# Editing a minibinder against a Xenorhabdus plasmid stabilization protein

The target is a plasmid stabilization system protein from Xenorhabdus innexi.

Target sequence: MTMHVIWEDKAISDRLGIFEGLYQHNPRAAEDTDEVFEDKVGLLETNPLLGVANPHSKGRVLKLKSIPFNIYYDEQGRTVRIMRILHQKRQYP

Starting binder sequence: MTRDQILGGTRPEDLPPEALRIVDERLAEHEAAKSAIHAGELTRANLRRAAQAVYEIVQTLPEVRRAAQ

This is the structural model for those sequences.
């Protein structure tokens, strides 16, 4: 079963801001980091429960190991909704 | 991104006219890429277009680089 992935506006802004910020100092790192985001979101299409339940809010958190970011998402029905991508050291909303 | 944000504290009138023209052209490209992204074209290519526009202003124009530091 393959989920439909939707990106919320804040998550789009997060992804763009991360890419732009990294690109200023290392374009290759920006490309590599965004490839990880794309690959991991792709895993959620077939494994929507891969992230852990978020103890502080609704949804799930996929904690990345290769780069210091978390993907915050929710799954309902056949939809995975990407809500935020935040640096692991940033305080949680 | 606005002109004020990318120039920091530098006033537009303190830049050479050609540098300011380049800034405005690149900011227009950045806004076009952002618009495409938010309209549903969230692709690596459009992320790159947006990032390159800012990169060309900040990293390749000495006047803007010094002001941004």
């Amino acid at each position: 079963m393959t989920m439909h992935v939707i990106w919320e506006d804040k998550a789009i802004s997060d992804r763009l801001g991360i890419f732009e910020g990294l690109y200023q100092h290392n374009p290759r790192a920006a490309e590599d980091t965004d490839e990880v985001f794309e690959d991991k979101v792709g895993l959620l299409e077939t494994n929507p429960l891969l992230g852990v339940a978020n103890p502080h809010s609704k949804g799930r958190v996929l904690k990345l190991k290769s780069i210091p970011f978390n993907i915050y998402y929710d799954e309902q029905g056949r939809t995975v909704r990407i809500m935020r991508i935040l640096h692991q050291k940033r305080q949680y909303p | 991104m606005t002109r004020d944000q990318i120039l920091g504290g530098t006033r537009p009138e303190d830049l050479p006219p050609e540098a300011l023209r380049i800034v405005d052209e690149r900011l227009a490209e950045h806004e076009a890429a952002k618009s495409a992204i938010h309209a549903g074209e969230l692709t690596r290519a459009n992320l790159r277009r947006a990032a390159q526009a800012v990169y060309e202003i900040v990293q390749t124009l000495p006047e803007v680089r010094r002001a941004a530091q």

Every structure and every change in binding described here comes from computation, not from measurement.

## Design 1

I37V/L42A is predicted to be strongly deleterious relative to the starting binder. The binder's loop residue Leu42 rests against target Trp7, Ile12 and Arg15, and alanine holds none of them. In helix 2, Val37 gives up isoleucine's contact with target Leu16. The binder shifts, and its Tyr55 leaves target Tyr23 and Gln24, suggesting that the trimmed hydrophobic side chains help seat the whole interface.

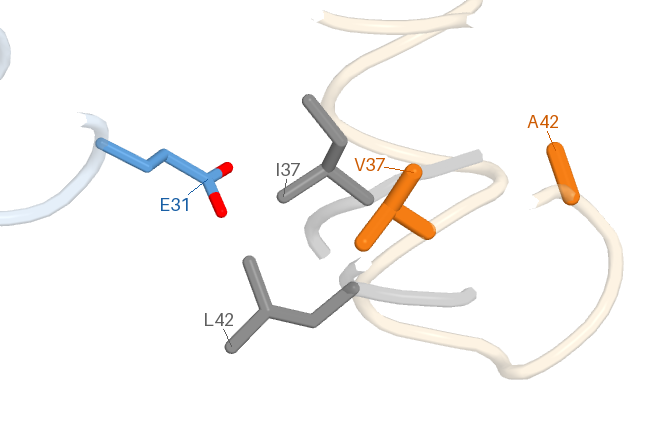
L42A and I37V near target Glu31, with the old binder laid onto the new pose, old side chains in gray, new ones in orange and the target in blue. The close-ups each come from a single predicted structure, whose polar contacts are dashed; some don't hold up in repeat predictions, and the text doesn't count them.

## Design 2

H38F/Q52R/V58R, also made on the starting binder, is predicted to be beneficial, and these edits carry forward. Where binder His38 meets only target Ile12, the larger, more hydrophobic Phe38 also covers Asp9 and Ser13. Arg52 keeps glutamine's contact with target Tyr23, and position 58 still only grazes target Gln24. Binder Ile37 loosens from target Leu16. The wider coverage by Phe38 is a plausible cause of the gain, though it is not tested alone.

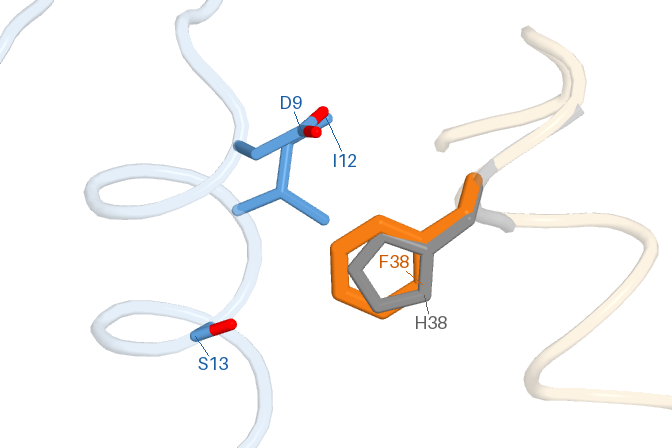
H38F beside target Asp9, Ile12 and Ser13.

## Design 3

Against the best design so far, F38Y/L42M/R44L is predicted to be deleterious. Binder Arg44 forms salt bridges with target Asp34 and Glu38, which leucine cannot replace, although it still meets Phe19. Met42 keeps the partners of Leu42, while Tyr38 no longer lies against target Ser13. The lost charge pairing is probably part of the cost.

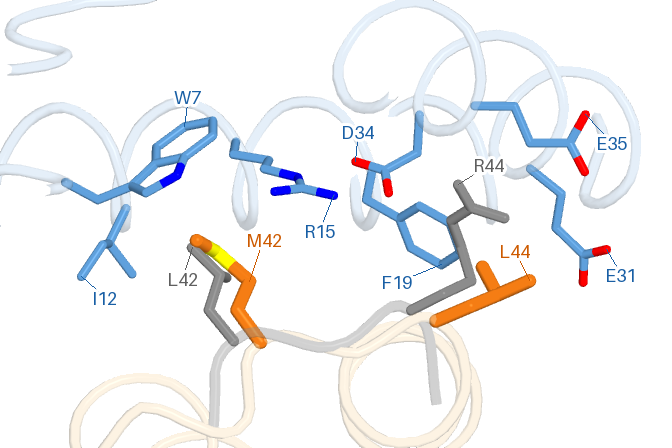
R44L and L42M with target Trp7, Ile12, Arg15, Phe19 and Asp34.

## Design 4

H30T/F38Y/R44I/R52F is likewise predicted to be deleterious. Ile44 again trades salt bridges for nonpolar contact, and Thr30 drops histidine's hydrogen bond to target Glu20. Phe52 stays on target Tyr23. A hydrogen bond from Tyr38 to the backbone of target Ser13 and a salt bridge from binder Lys34 to target Glu20 apparently fail to compensate.

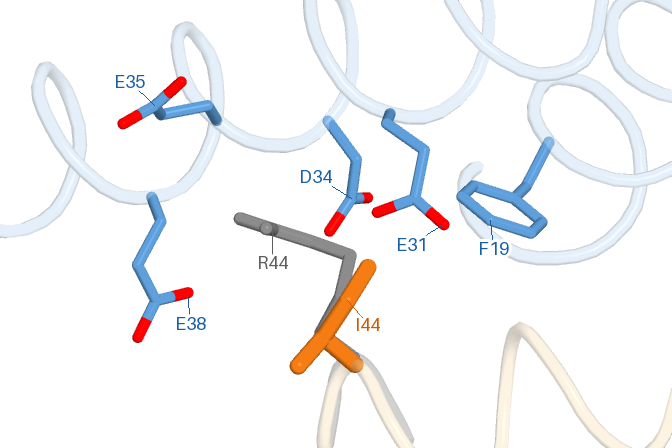
R44I among target Phe19, Glu31, Asp34, Glu35 and Glu38.

## Design 5

For L47F/A50M, the predicted effect is strongly deleterious. Both side chains reach further: Phe47 adds target Asp34, and Met50 settles against target Leu16 and Glu20, which alanine hardly reaches. Yet binder Lys34, Phe38 and Leu42 each lose a contact. Extra bulk in the middle of the interface may disturb the fit around it.

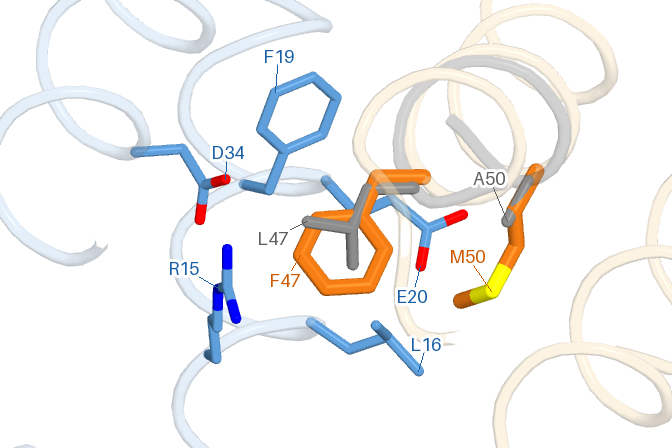
L47F and A50M with target Arg15, Leu16, Phe19, Glu20 and Asp34.

## Design 6

I37Y/R52V/Q59Y is predicted to be highly deleterious. Beforehand, binder Ile37 skims target Ile12 and Leu16, Arg52 lies against target Tyr23, and Gln59 grazes target Gln24. The edited binder cannot be placed reliably, so contacts cannot explain the result.

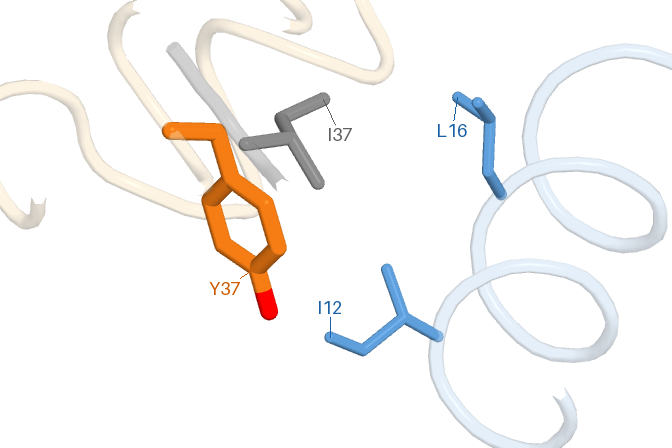
I37Y near target Ile12 and Leu16, with the variant laid onto the earlier design's pose.

## Design 7

The pair D24E/K34E is predicted to be beneficial, making this the best design so far. Binder position 24 stays off the target, and Glu34 leans on target Leu16 as lysine did. Elsewhere, binder Met1 gains packing and a backbone hydrogen bond with target Glu20. The edited residues' own contacts do not explain the improvement, which may be indirect.

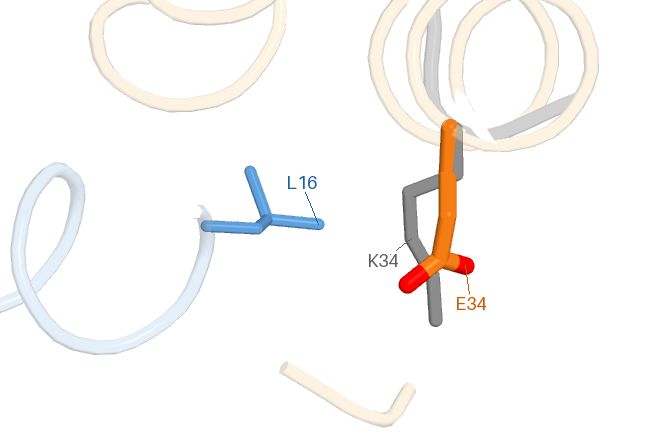
K34E beside target Leu16.

## Design 8

R44S/R48Q/A51V/R58H is predicted to be strongly deleterious compared with design 7. Short, uncharged Ser44 loses arginine's salt bridges to target Glu31, Asp34 and Glu38, and Gln48 replaces another to Glu31 with a hydrogen bond. Val51 loses a backbone hydrogen bond to target Gln24, and His58 has no lasting contact. The target's acidic patch seems to favor long, positively charged partners.

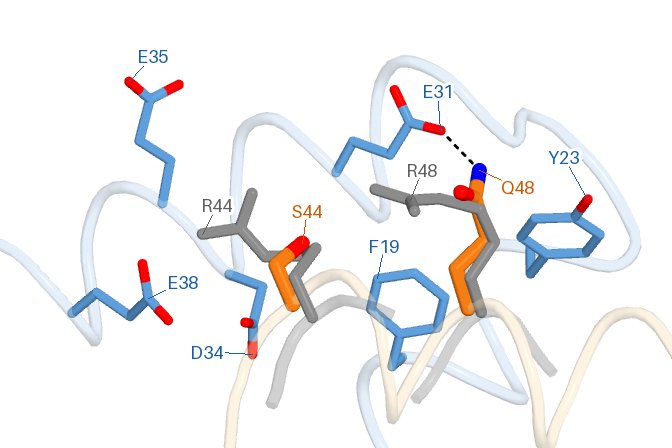
R44S and R48Q with target Phe19, Glu31, Asp34 and Glu38.

## Design 9

The prediction for I37E/L47F/R52E is also strongly deleterious. No reliable pose emerges, so the new contacts are unknown. Phenylalanine may crowd the site that binder Leu47 fills by target Arg15, Leu16 and Phe19, and the added glutamates may suit this largely acidic surface poorly.

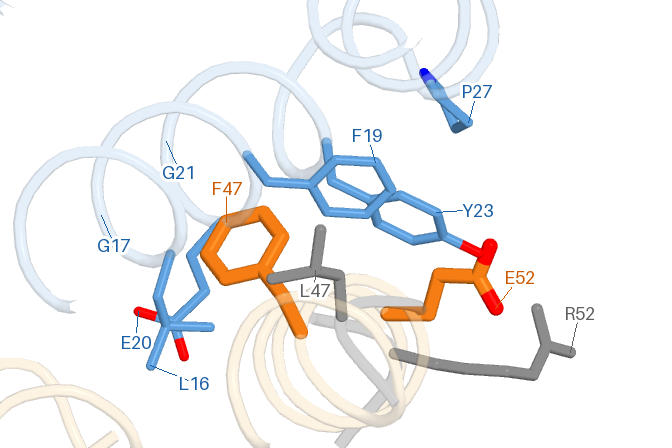
L47F and R52E near target Leu16, Phe19, Glu20 and Tyr23, with the variant laid onto the earlier design's pose.

## Design 10

L42R/L47A/A51G is predicted to be severely deleterious. Arg42 keeps target Trp7 but loses Ile12 and brings a positive charge close to target Arg15. Ala47 retains only target Phe19, and Gly51 lacks the methyl group that nestles against target Phe19, Glu20 and Tyr23. Taken with design 5, this suggests that the center tolerates neither much more bulk nor much less.

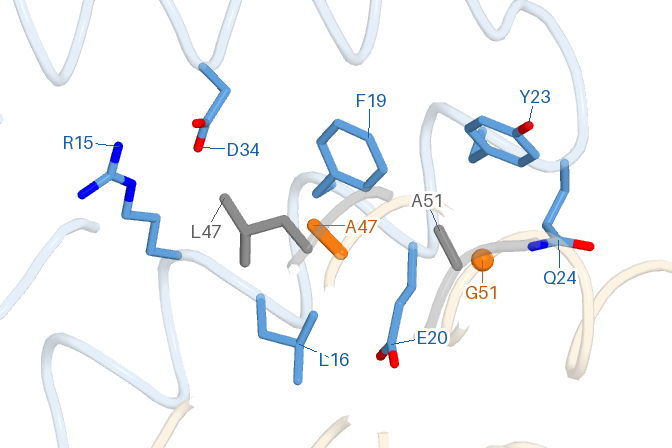
A51G and L47A with target Arg15, Leu16, Phe19, Glu20 and Tyr23.

## Design 11

Together, F38K/L47E/V54Q are predicted to be strongly deleterious. Glu47 gains a salt bridge with target Arg15, but its charge sits near target Asp34 and against hydrophobic Leu16 and Phe19. Lys38 gives up the aromatic ring's packing and merely brushes target Ser13, while Gln54 stays on target Gln24. A new salt bridge may be worth little when its surroundings disfavor the charge.

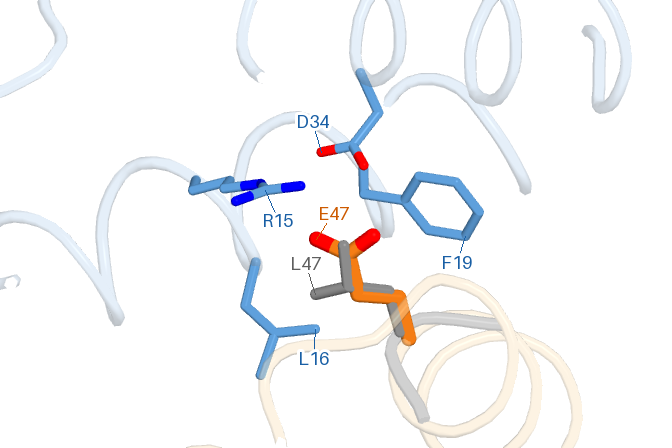
L47E among target Arg15, Leu16, Phe19 and Asp34.

## Design 12

I37F/V54Y/Y55V is predicted to be highly deleterious. Phe37 gains packing against target Ile12, Arg15 and Leu16, and Tyr54 adds a hydrogen bond to target Gln24. However, Val55 loses tyrosine's contact with target Tyr23, and binder Leu42 parts from target Arg15. These losses, or crowding by the new rings, may outweigh the added contacts.

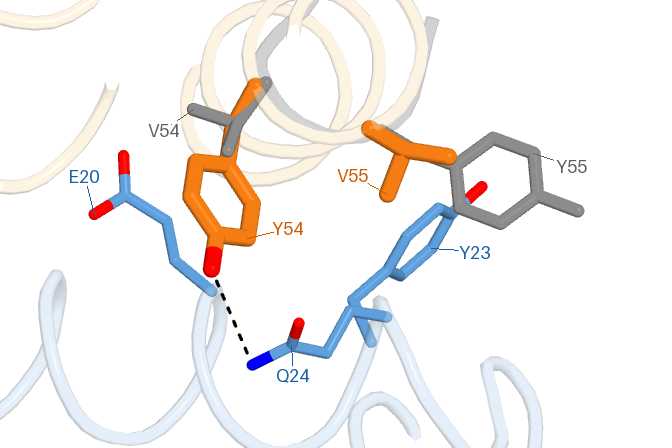
Y55V and V54Y with target Glu20, Tyr23 and Gln24.

## Design 13

With M1Q/R48H/A51T/R58Y, the predicted outcome is deleterious. His48 packs more widely than arginine but exchanges the salt bridge to target Glu31 for a hydrogen bond. Thr51, like valine earlier, loses the backbone hydrogen bond to target Gln24, hinting that branched side chains fit poorly here. Target Glu20 loses its hydrogen bonds with binder positions 1 and 30, and Tyr58 remains peripheral.

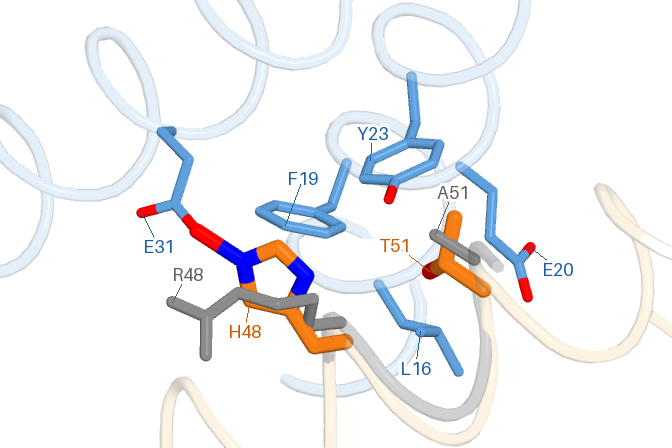
A51T and R48H with target Phe19, Glu20, Tyr23 and Glu31.

## Design 14

H30Y/F38R/R52Q/Y55F is predicted to be deleterious. Arg38 replaces ring packing with hydrogen bonds to target Ser13 and the backbone of Asp9. Tyr30 still bonds to target Glu20, and Gln52 and Phe55 stay against target Tyr23. Backbone hydrogen bonds from binder positions 1 and 55 disappear, as does the contact of binder Glu34 with target Leu16. No single edit stands out as the cause.

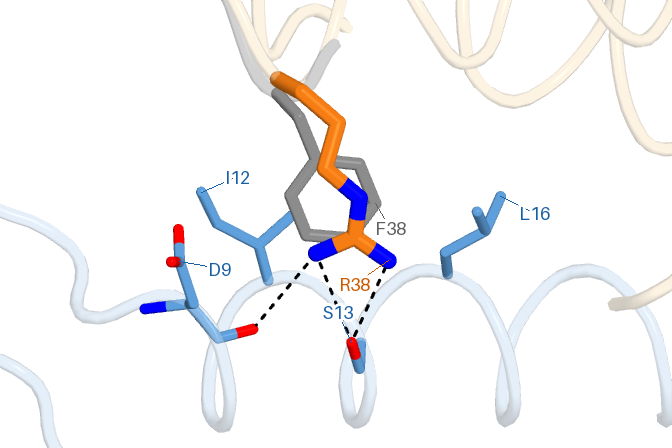
F38R beside target Asp9, Ile12, Ser13 and Leu16.

## Design 15

G8Q/A32R/Y55F/P62R is predicted to be beneficial, and it becomes the best design so far. Phe55 preserves tyrosine's contacts with target Tyr23 and Gln24, so the hydroxyl appears dispensable. Binder positions 8, 32 and 62 make no lasting target contact before or after. Binder Arg48 gains packing with target Glu31 as Arg44 leaves target Glu35, but such small shifts do not clearly explain the gain.

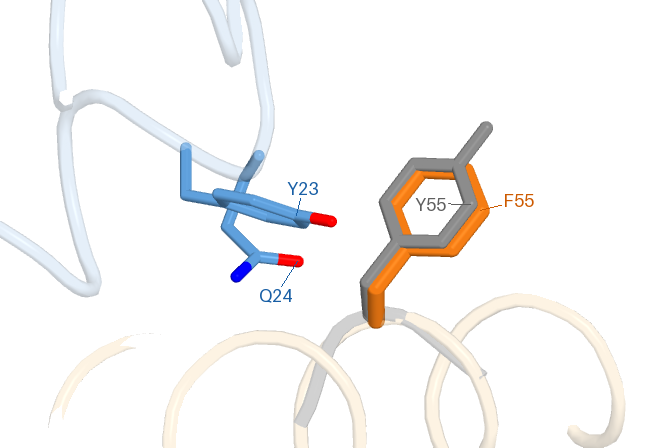
Y55F beside target Tyr23 and Gln24.

## Design 16

Relative to design 15, M1D/F38V/A51V/V54T is predicted to be strongly deleterious. The binder has no dependable placement, so any explanation is tentative. All the replaced residues touch the target, and the edits remove the ring over target Ile12, enlarge the side chain facing Phe19 and may bring a negative charge toward Glu20.

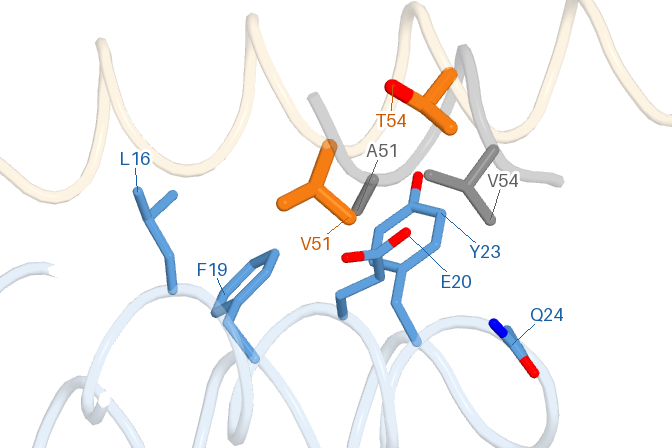
A51V and V54T with target Phe19, Glu20, Tyr23 and Gln24.

## Design 17

T2D/R21E/S35R/F38R is predicted to be neutral, and the edits are not kept. Binder positions 2, 21 and 35 remain off the target. Arg38 makes the hydrogen bonds seen in design 14 and here also rests on target Ile12, although binder Leu42 loses that contact. Arginine's polar tip and long stem may roughly substitute for the ring.

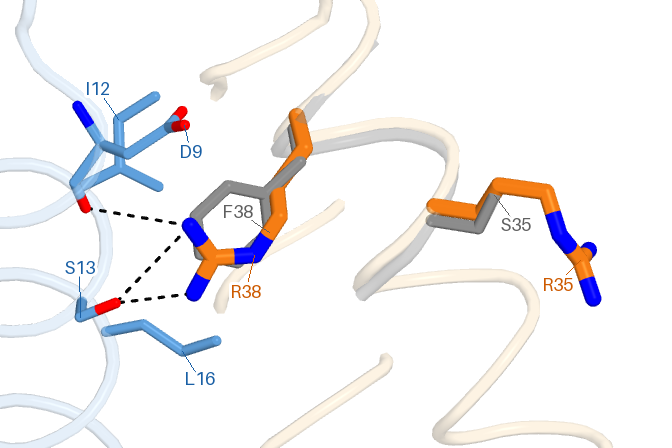
F38R and S35R with target Asp9, Ile12, Ser13 and Leu16.

## Design 18

M1N/L42Q/A50L/V54S is predicted to be deleterious. Asn1 lets go of target Glu20, and Gln42 hydrogen-bonds to target Arg15 but loses Ile12. Leu50 adds packing against target Leu16 and Glu20, while Ser54 trades packing for hydrogen bonds to target Glu20 and Gln24. The new interactions apparently do not repay the lost ones, which include that of binder Arg48 with target Phe19.

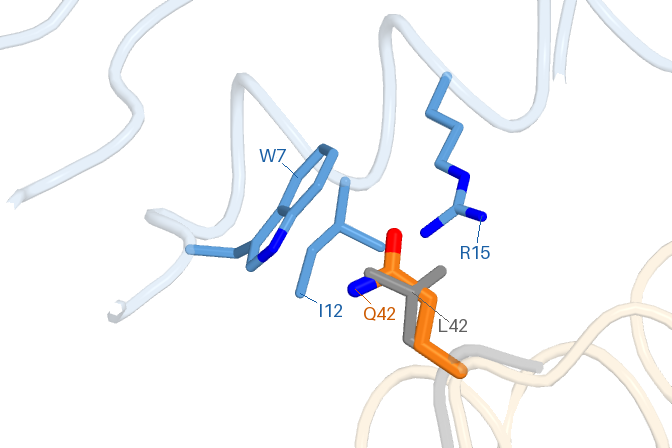
L42Q beside target Trp7, Ile12 and Arg15.

## What the predictions favor

Design 15 is the best overall and is predicted to bind far better than the starting binder. It carries H38F/Q52R/V58R, D24E/K34E and G8Q/A32R/Y55F/P62R.

Final sequence: MTRDQILQGTRPEDLPPEALRIVEERLAEHERAESAIFAGELTRANLRRAARAVFEIRQTLREVRRAAQ

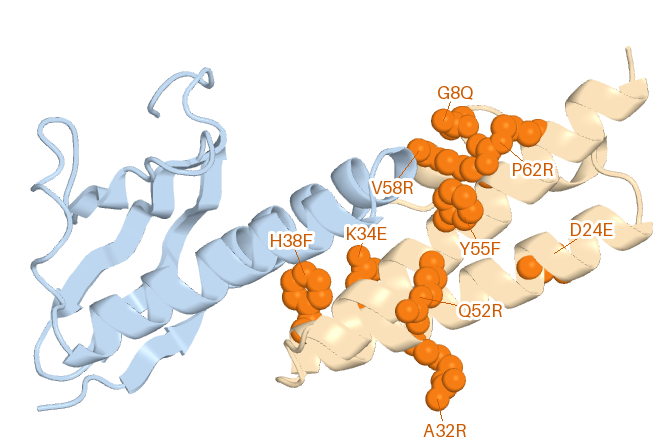
The whole final complex, with the target in pale blue, the binder in pale orange and side chains that differ from the start as orange spheres.

Because the edits always come in groups, preferences at single positions are inferences. At the center, the predictions favor closely sized hydrophobic side chains: binder Leu47 on target Leu16 and Phe19, Ile37 beside target Leu16, and small Ala51 against target Phe19, Glu20 and Tyr23, with binder Ala50 also left small.

At one end, they favor binder Leu42 on target Trp7, Ile12 and Arg15, and Phe38 across target Asp9, Ile12 and Ser13, where arginine can be tolerated. At the other, they favor an aromatic ring at binder position 55 against target Tyr23 and Gln24, flanked by binder Arg52 and Val54. The target's acidic patch of Glu31, Asp34 and Glu38 is best met by binder Arg44 and Arg48, while binder His30 and the Met1 backbone hydrogen-bond to target Glu20.

The predictions disfavor removing the positive charges at binder positions 44 and 48, resizing the central side chains, putting polar or charged groups at 42 or 47, and adding contacts at the expense of the existing fit.